Student: The binder covers a patch of strands and adjoining loops on the target, a DUF4348 domain-containing protein from an unclassified Mucilaginibacter. The design is a 64-residue minibinder.

Target sequence: MTFILKAGLIANLCTLTLFSVSPNTETNWNNGNLGKEVSMHNPSAAQDEQFDAFFKRFNRHADFQLASIVFPLKKITVDDDNKQTVEYISKRAWRYINFAKIQYVVITKDKVSKRDVTILLQIEETGVHIQYKFVSKAGKWYLTLITDEST

Starting binder: SMTEKEKKFMRHLVKLKPPFKENKKEAKEEVKEYFKEQGLTDEELEALRKLLYIFLEIWGIPPN

How do they meet?

Tutor: Binder helix 1 runs past target E125, T126, V128 and S150, while helix 3 lies against target I102, Y104 and I130. All structures and outcomes here are computed, not measured.

Student: Is the first candidate, I61V, a weaker or stronger partner for the target?

Tutor: Apparently neither, by prediction. Binder position 61 sits in the loop after helix 3, and neither side chain keeps hold of the target. The starting design remains the running best.

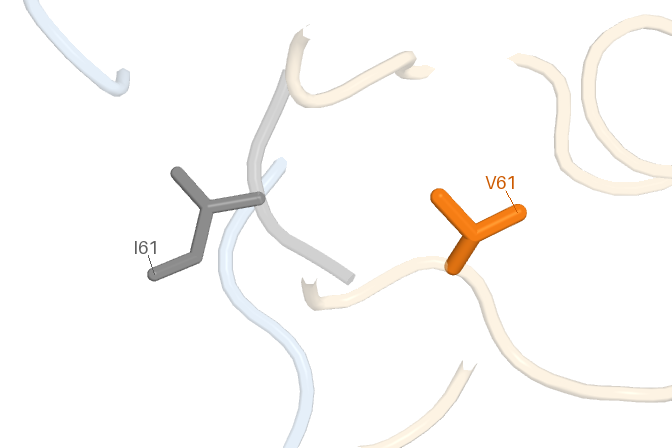
I61V with no target residue near enough to draw; close-ups show old side chains in gray, new ones in orange and target residues in blue. The close-ups each come from a single predicted structure, whose polar contacts are dashed; the description keeps to bonds found in a majority of the models.

Student: Assume M2W were introduced. Is binding predicted to drop?

Tutor: Yes, sharply. Binder M2, in the opening loop, rests against target Y104 and T126. With tryptophan, no reliable placement emerges. Perhaps the rigid ring cannot fit where a flexible methionine does.

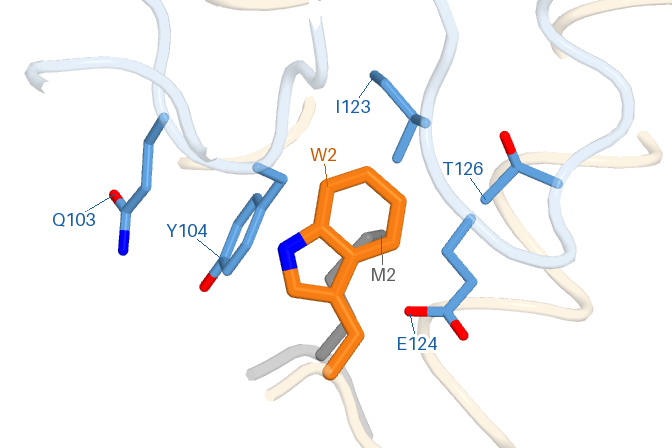
M2W, overlaid on the earlier pose, with target Y104, I123 and T126.

Student: Does K17T improve recognition of the target?

Tutor: No, predicted recognition worsens greatly. Binder K17 reaches from helix 1 to target T77, and the variant's position on the target is uncertain. Threonine may lack the necessary length or charge.

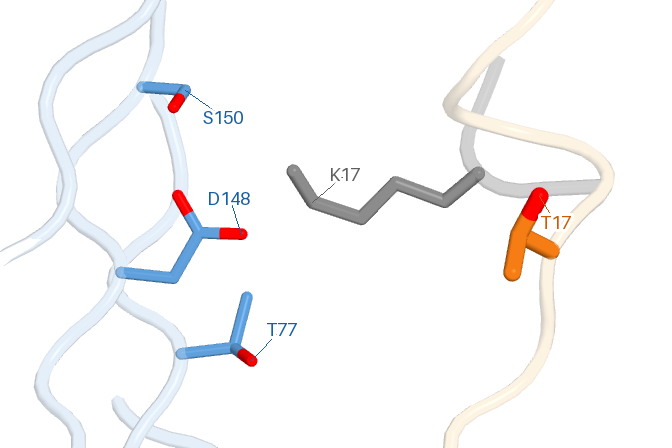
K17T, overlaid on the earlier pose, with target T77, D148 and S150.

Student: Characterise the effect of S1M+K17L on binding.

Tutor: Very unfavourable in the prediction, with no trustworthy pose. Binder S1 only grazed target Y104, while K17 lay against T77. The changes cannot be separated, though leucine, like threonine, removes the long, positive side chain at 17.

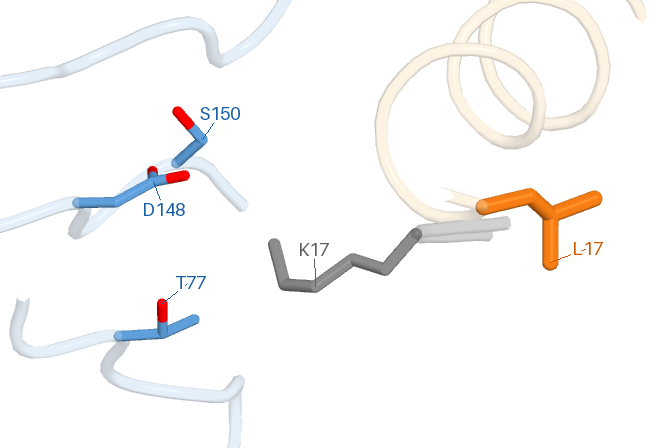
K17L, overlaid on the earlier pose, with target T77, D148 and S150.

Student: Does I54N make a weaker or stronger partner?

Tutor: Weaker, the prediction suggests. Binder I54, on helix 3, leans against target Y104. Polar asparagine is probably a poor substitute beside that aromatic ring, although the pose is too uncertain to show its contacts.

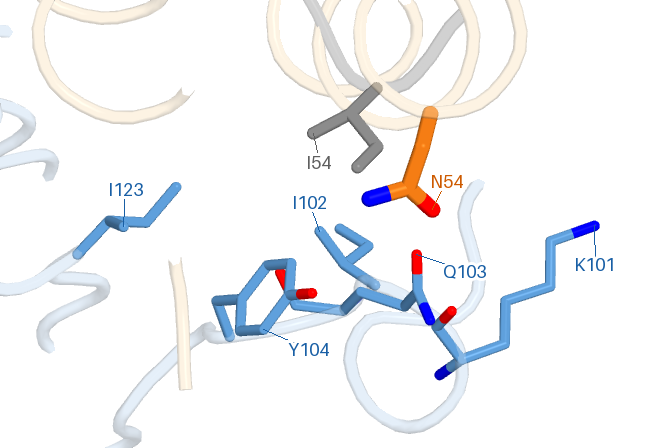
I54N with target I102, Q103 and Y104.

Student: Suppose we have I61F. Is binding expected to drop?

Tutor: No, it should stay level. The pose moves and binder E57 meets target I102, but phenylalanine, like isoleucine and valine, finds no lasting contact at 61. The starting design is still the running best.

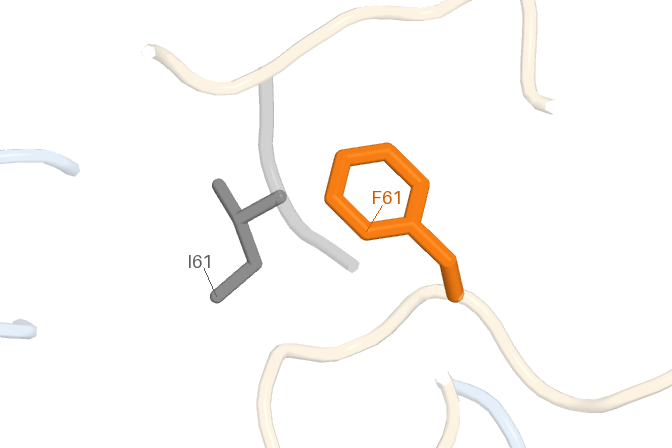
I61F, with no target residue close enough to draw.

Student: Does K50T confer improved recognition?

Tutor: No, predicted recognition is essentially unaffected. Binder K50, on helix 3, brushes target Q103 and Y104, and threonine brushes only Q103. Such light contact seems to contribute little.

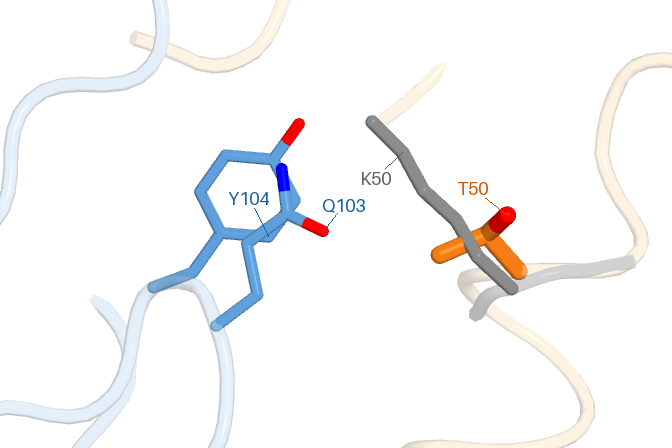
K50T with target Q103 and Y104.

Student: How would you characterise K7I?

Tutor: Neutral: modelled binding is about the same. Binder K7, on helix 1, touches target E125 and T126 and forms a salt bridge with E125. Isoleucine keeps only the packing against E125. The pose shifts, moving binder E4 away from that like charge and loosening W59 from target D148. Reduced repulsion might offset the losses.

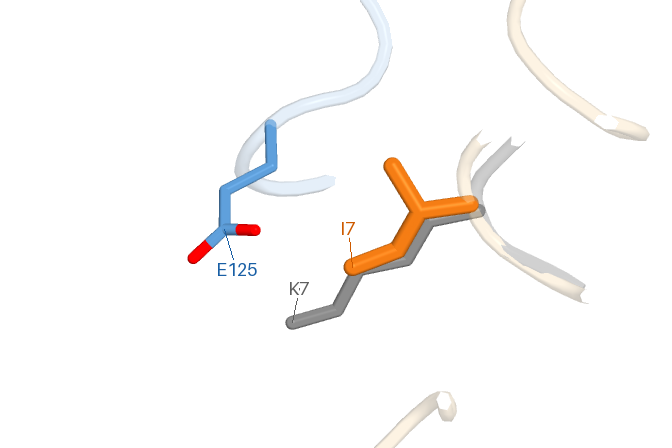
K7I beside target E125.

Student: Is K8E+K24P a weaker or stronger partner?

Tutor: Much stronger, by prediction, and it becomes the running best. Neither binder position, 8 in helix 1 or 24 in helix 2, holds the target before or after. The pose shifts so that binder M2 gains target I123 and E57 gains I102, while V14 leaves V128. The effect looks indirect, perhaps through charge or backbone shape, and neither change can be credited alone.

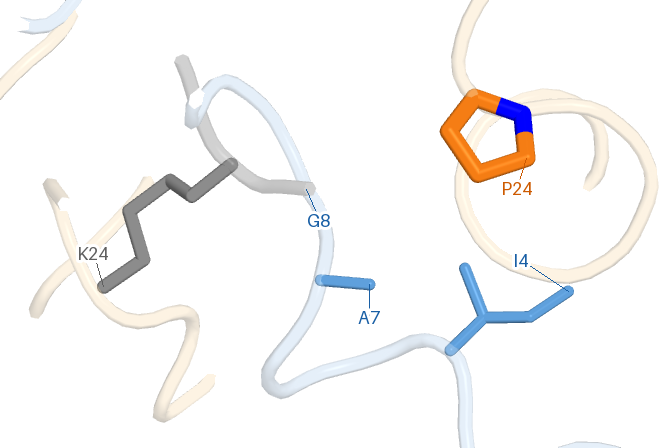
K24P with target I4, A7 and G8.

Student: Assume E22L were added to that design. Is binding predicted to drop?

Tutor: Yes, steeply, although binder position 22, in helix 1, has no stable target contact either way. The binder resettles, and its K17 gains packing and a backbone hydrogen bond at target S150. However, binder M2 loses I123, M10 loses V128, and K21 loses a salt bridge to target E87. The contacts do not reveal why it moves.

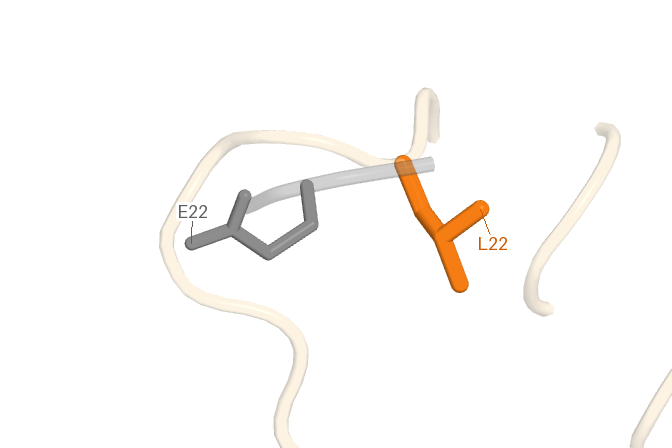
E22L, with no target residue within drawing range.

Student: Does I54L improve recognition?

Tutor: No, predicted recognition worsens. In the running best, binder I54 spans target I102, Q103 and Y104, whereas leucine reaches only I102. As the pose shifts, binder M2 parts from target I123, E57 from I102, and I58 from L121. Together with I54N, this suggests that the site needs isoleucine's shape as well as its hydrophobicity.

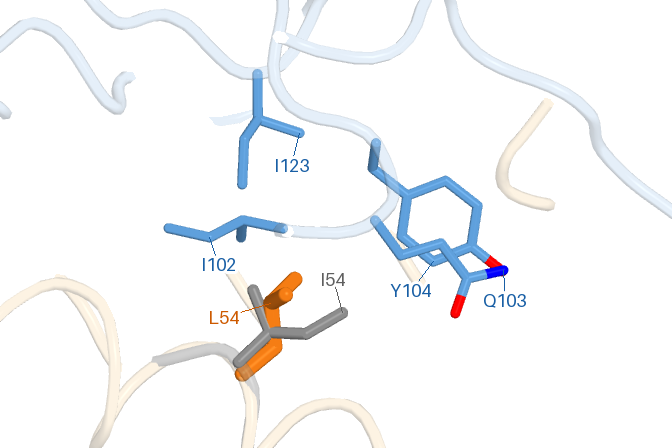
I54L with target I102, Q103, Y104 and I123.

Student: Characterise the effect of N64E.

Tutor: Neutral in the prediction, despite a shift in pose. The binder's last residue has no persistent target contact as asparagine or glutamate, so the new charge apparently has no partner. The running best stays.

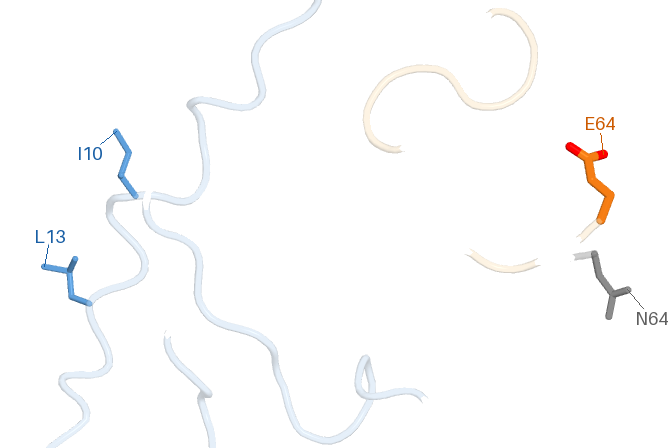
N64E with target I10 and L13.

Student: Is V14S a weaker or stronger partner?

Tutor: Far weaker, according to the prediction. Binder V14, on helix 1, nestles against target S150 and T151, while serine merely skims V128 and T151. The pose moves, and binder M2 and M10 lose target I123 and V128 respectively. Valine's nonpolar bulk probably helps seat the helix.

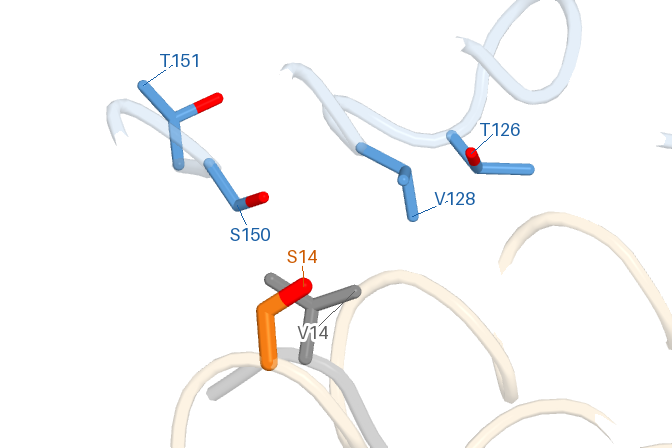
V14S with target T126, V128, S150 and T151.

Student: Suppose K17R were introduced. Is binding expected to drop?

Tutor: No, it is predicted to rise, making this the running best. Binder K17 by now forms a salt bridge with target D148. In a shifted pose, arginine keeps it, lies against target S150 and hydrogen-bonds to that residue's backbone. Its broad guanidinium group can plausibly serve both partners, which the threonine and leucine tried earlier could not do.

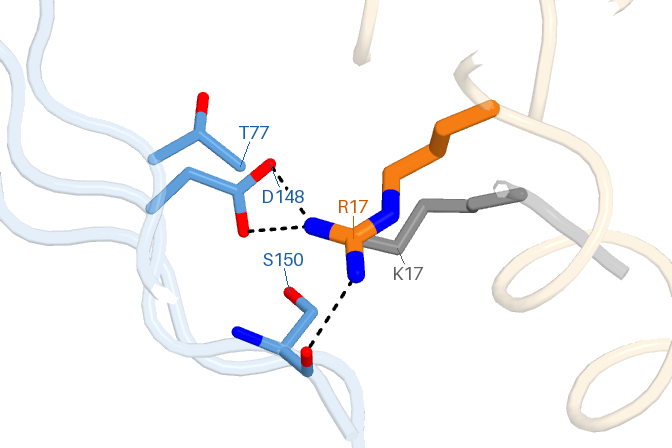
K17R with target T77, D148 and S150.

Student: Does E37K+Y53L confer improved recognition?

Tutor: No, computed recognition is about the same. The pose moves, but binder positions 37, in helix 2, and 53, in helix 3, form no dependable target contacts before or after. The pair is not carried forward.

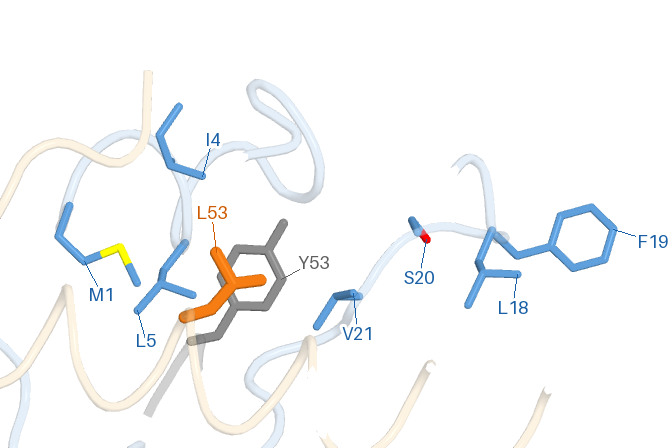
Y53L with target residues including M1, I4, L5 and F19.

Student: How would you characterise P19L?

Tutor: Favourable: predicted binding improves, and this becomes the running best. Neither residue at binder position 19 stays in touch with the target, so direct contacts do not explain the gain. Proline lacks a backbone NH and disrupts helices, so leucine may regularise helix 1 and help produce the shifted pose.

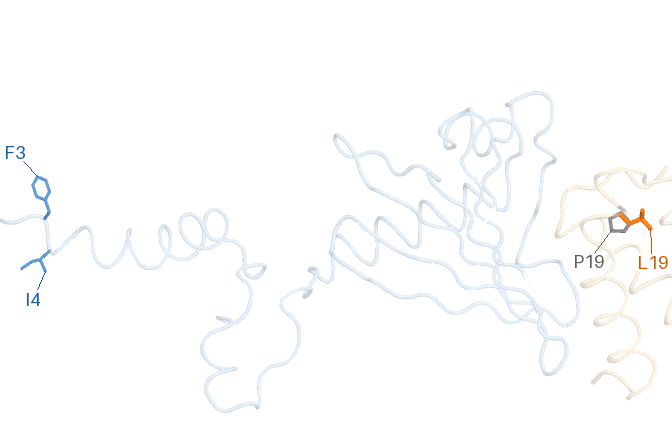
P19L with target F3 and I4.

Student: Does M2I make a weaker or stronger partner?

Tutor: A much weaker one, by prediction. Binder M2 spans target Y104, I123 and T126, but isoleucine retains only Y104. Binder K7 also loses T126, M10 trades V128 for I123, and E57 loses I102. A salt bridge from binder R11 to target E125 and a hydrogen bond from R17 to the target's V78 backbone appear without compensating. Given tryptophan's result too, a long, slender side chain seems to fit best.

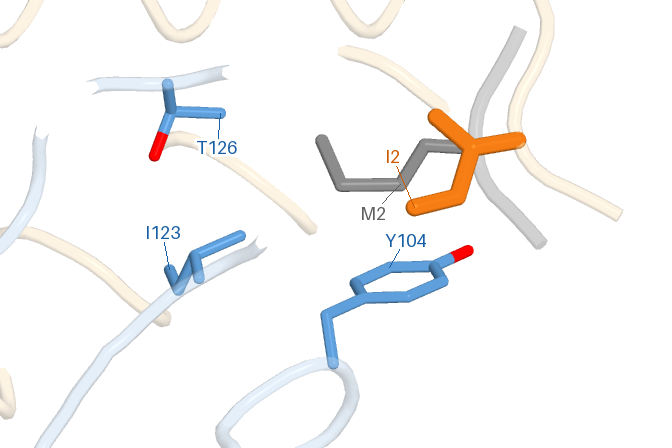
M2I with target Y104, I123 and T126.

Student: Assume E4Y+E6K were introduced. Is binding predicted to drop?

Tutor: Yes, heavily, and no credible pose remains. In helix 1, binder E4 sat near the like-charged target E125, and E6 only grazed Y104. Removing a repulsion might seem helpful, but these contacts do not explain the loss, and neither change can be blamed alone.

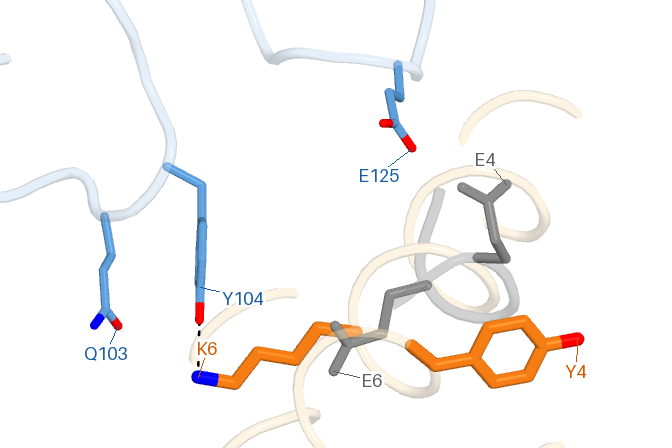
E4Y+E6K with target Q103, Y104 and E125.

Student: Which design is best overall?

Tutor: The one carrying K8E+K17R+P19L+K24P. It is predicted to bind far better than the start, and its modelled interface is confident.

Final binder: SMTEKEKEFMRHLVKLRPLFKENPKEAKEEVKEYFKEQGLTDEELEALRKLLYIFLEIWGIPPN

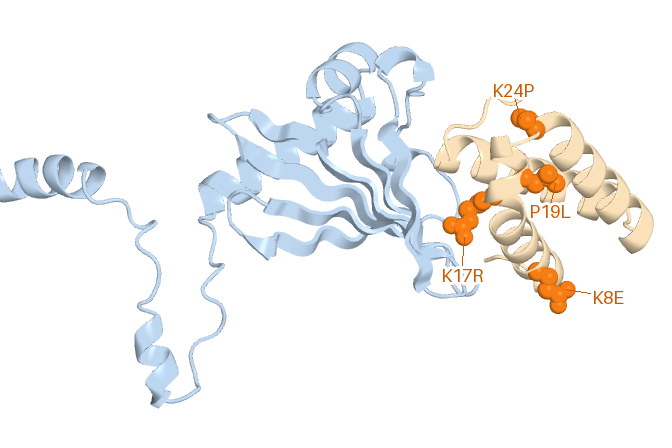
The final complex, with the target pale blue, the binder pale orange and side chains that differ from the start as orange spheres.

Student: What does this target want from a binder?

Tutor: The predictions favor closely fitted nonpolar side chains: methionine at binder position 2 against target Y104, I123 and T126, valine at 14 against S150 and T151, and isoleucine at 54 across I102, Q103 and Y104. Binder M10, L51, I58 and W59 extend that packing, with W59 also hydrogen-bonding to target D148, though no candidate changes them.

At binder position 17 they favor a long, positive side chain, arginine above lysine, to engage target D148 and the S150 backbone. Binder K7 and K21 pair with target E125 and E87, although K7 appears replaceable. Away from the contacts, they favor leucine over proline at 19, and E8 together with P24.

They argue against bulky or branched replacements at 2, small polar residues at 14 or 54, and shorter, uncharged ones at 17. Even leucine at 54 is disfavored, as are E22L and the pair E4Y+E6K, so a binder residue with little or no target contact is not necessarily free to change.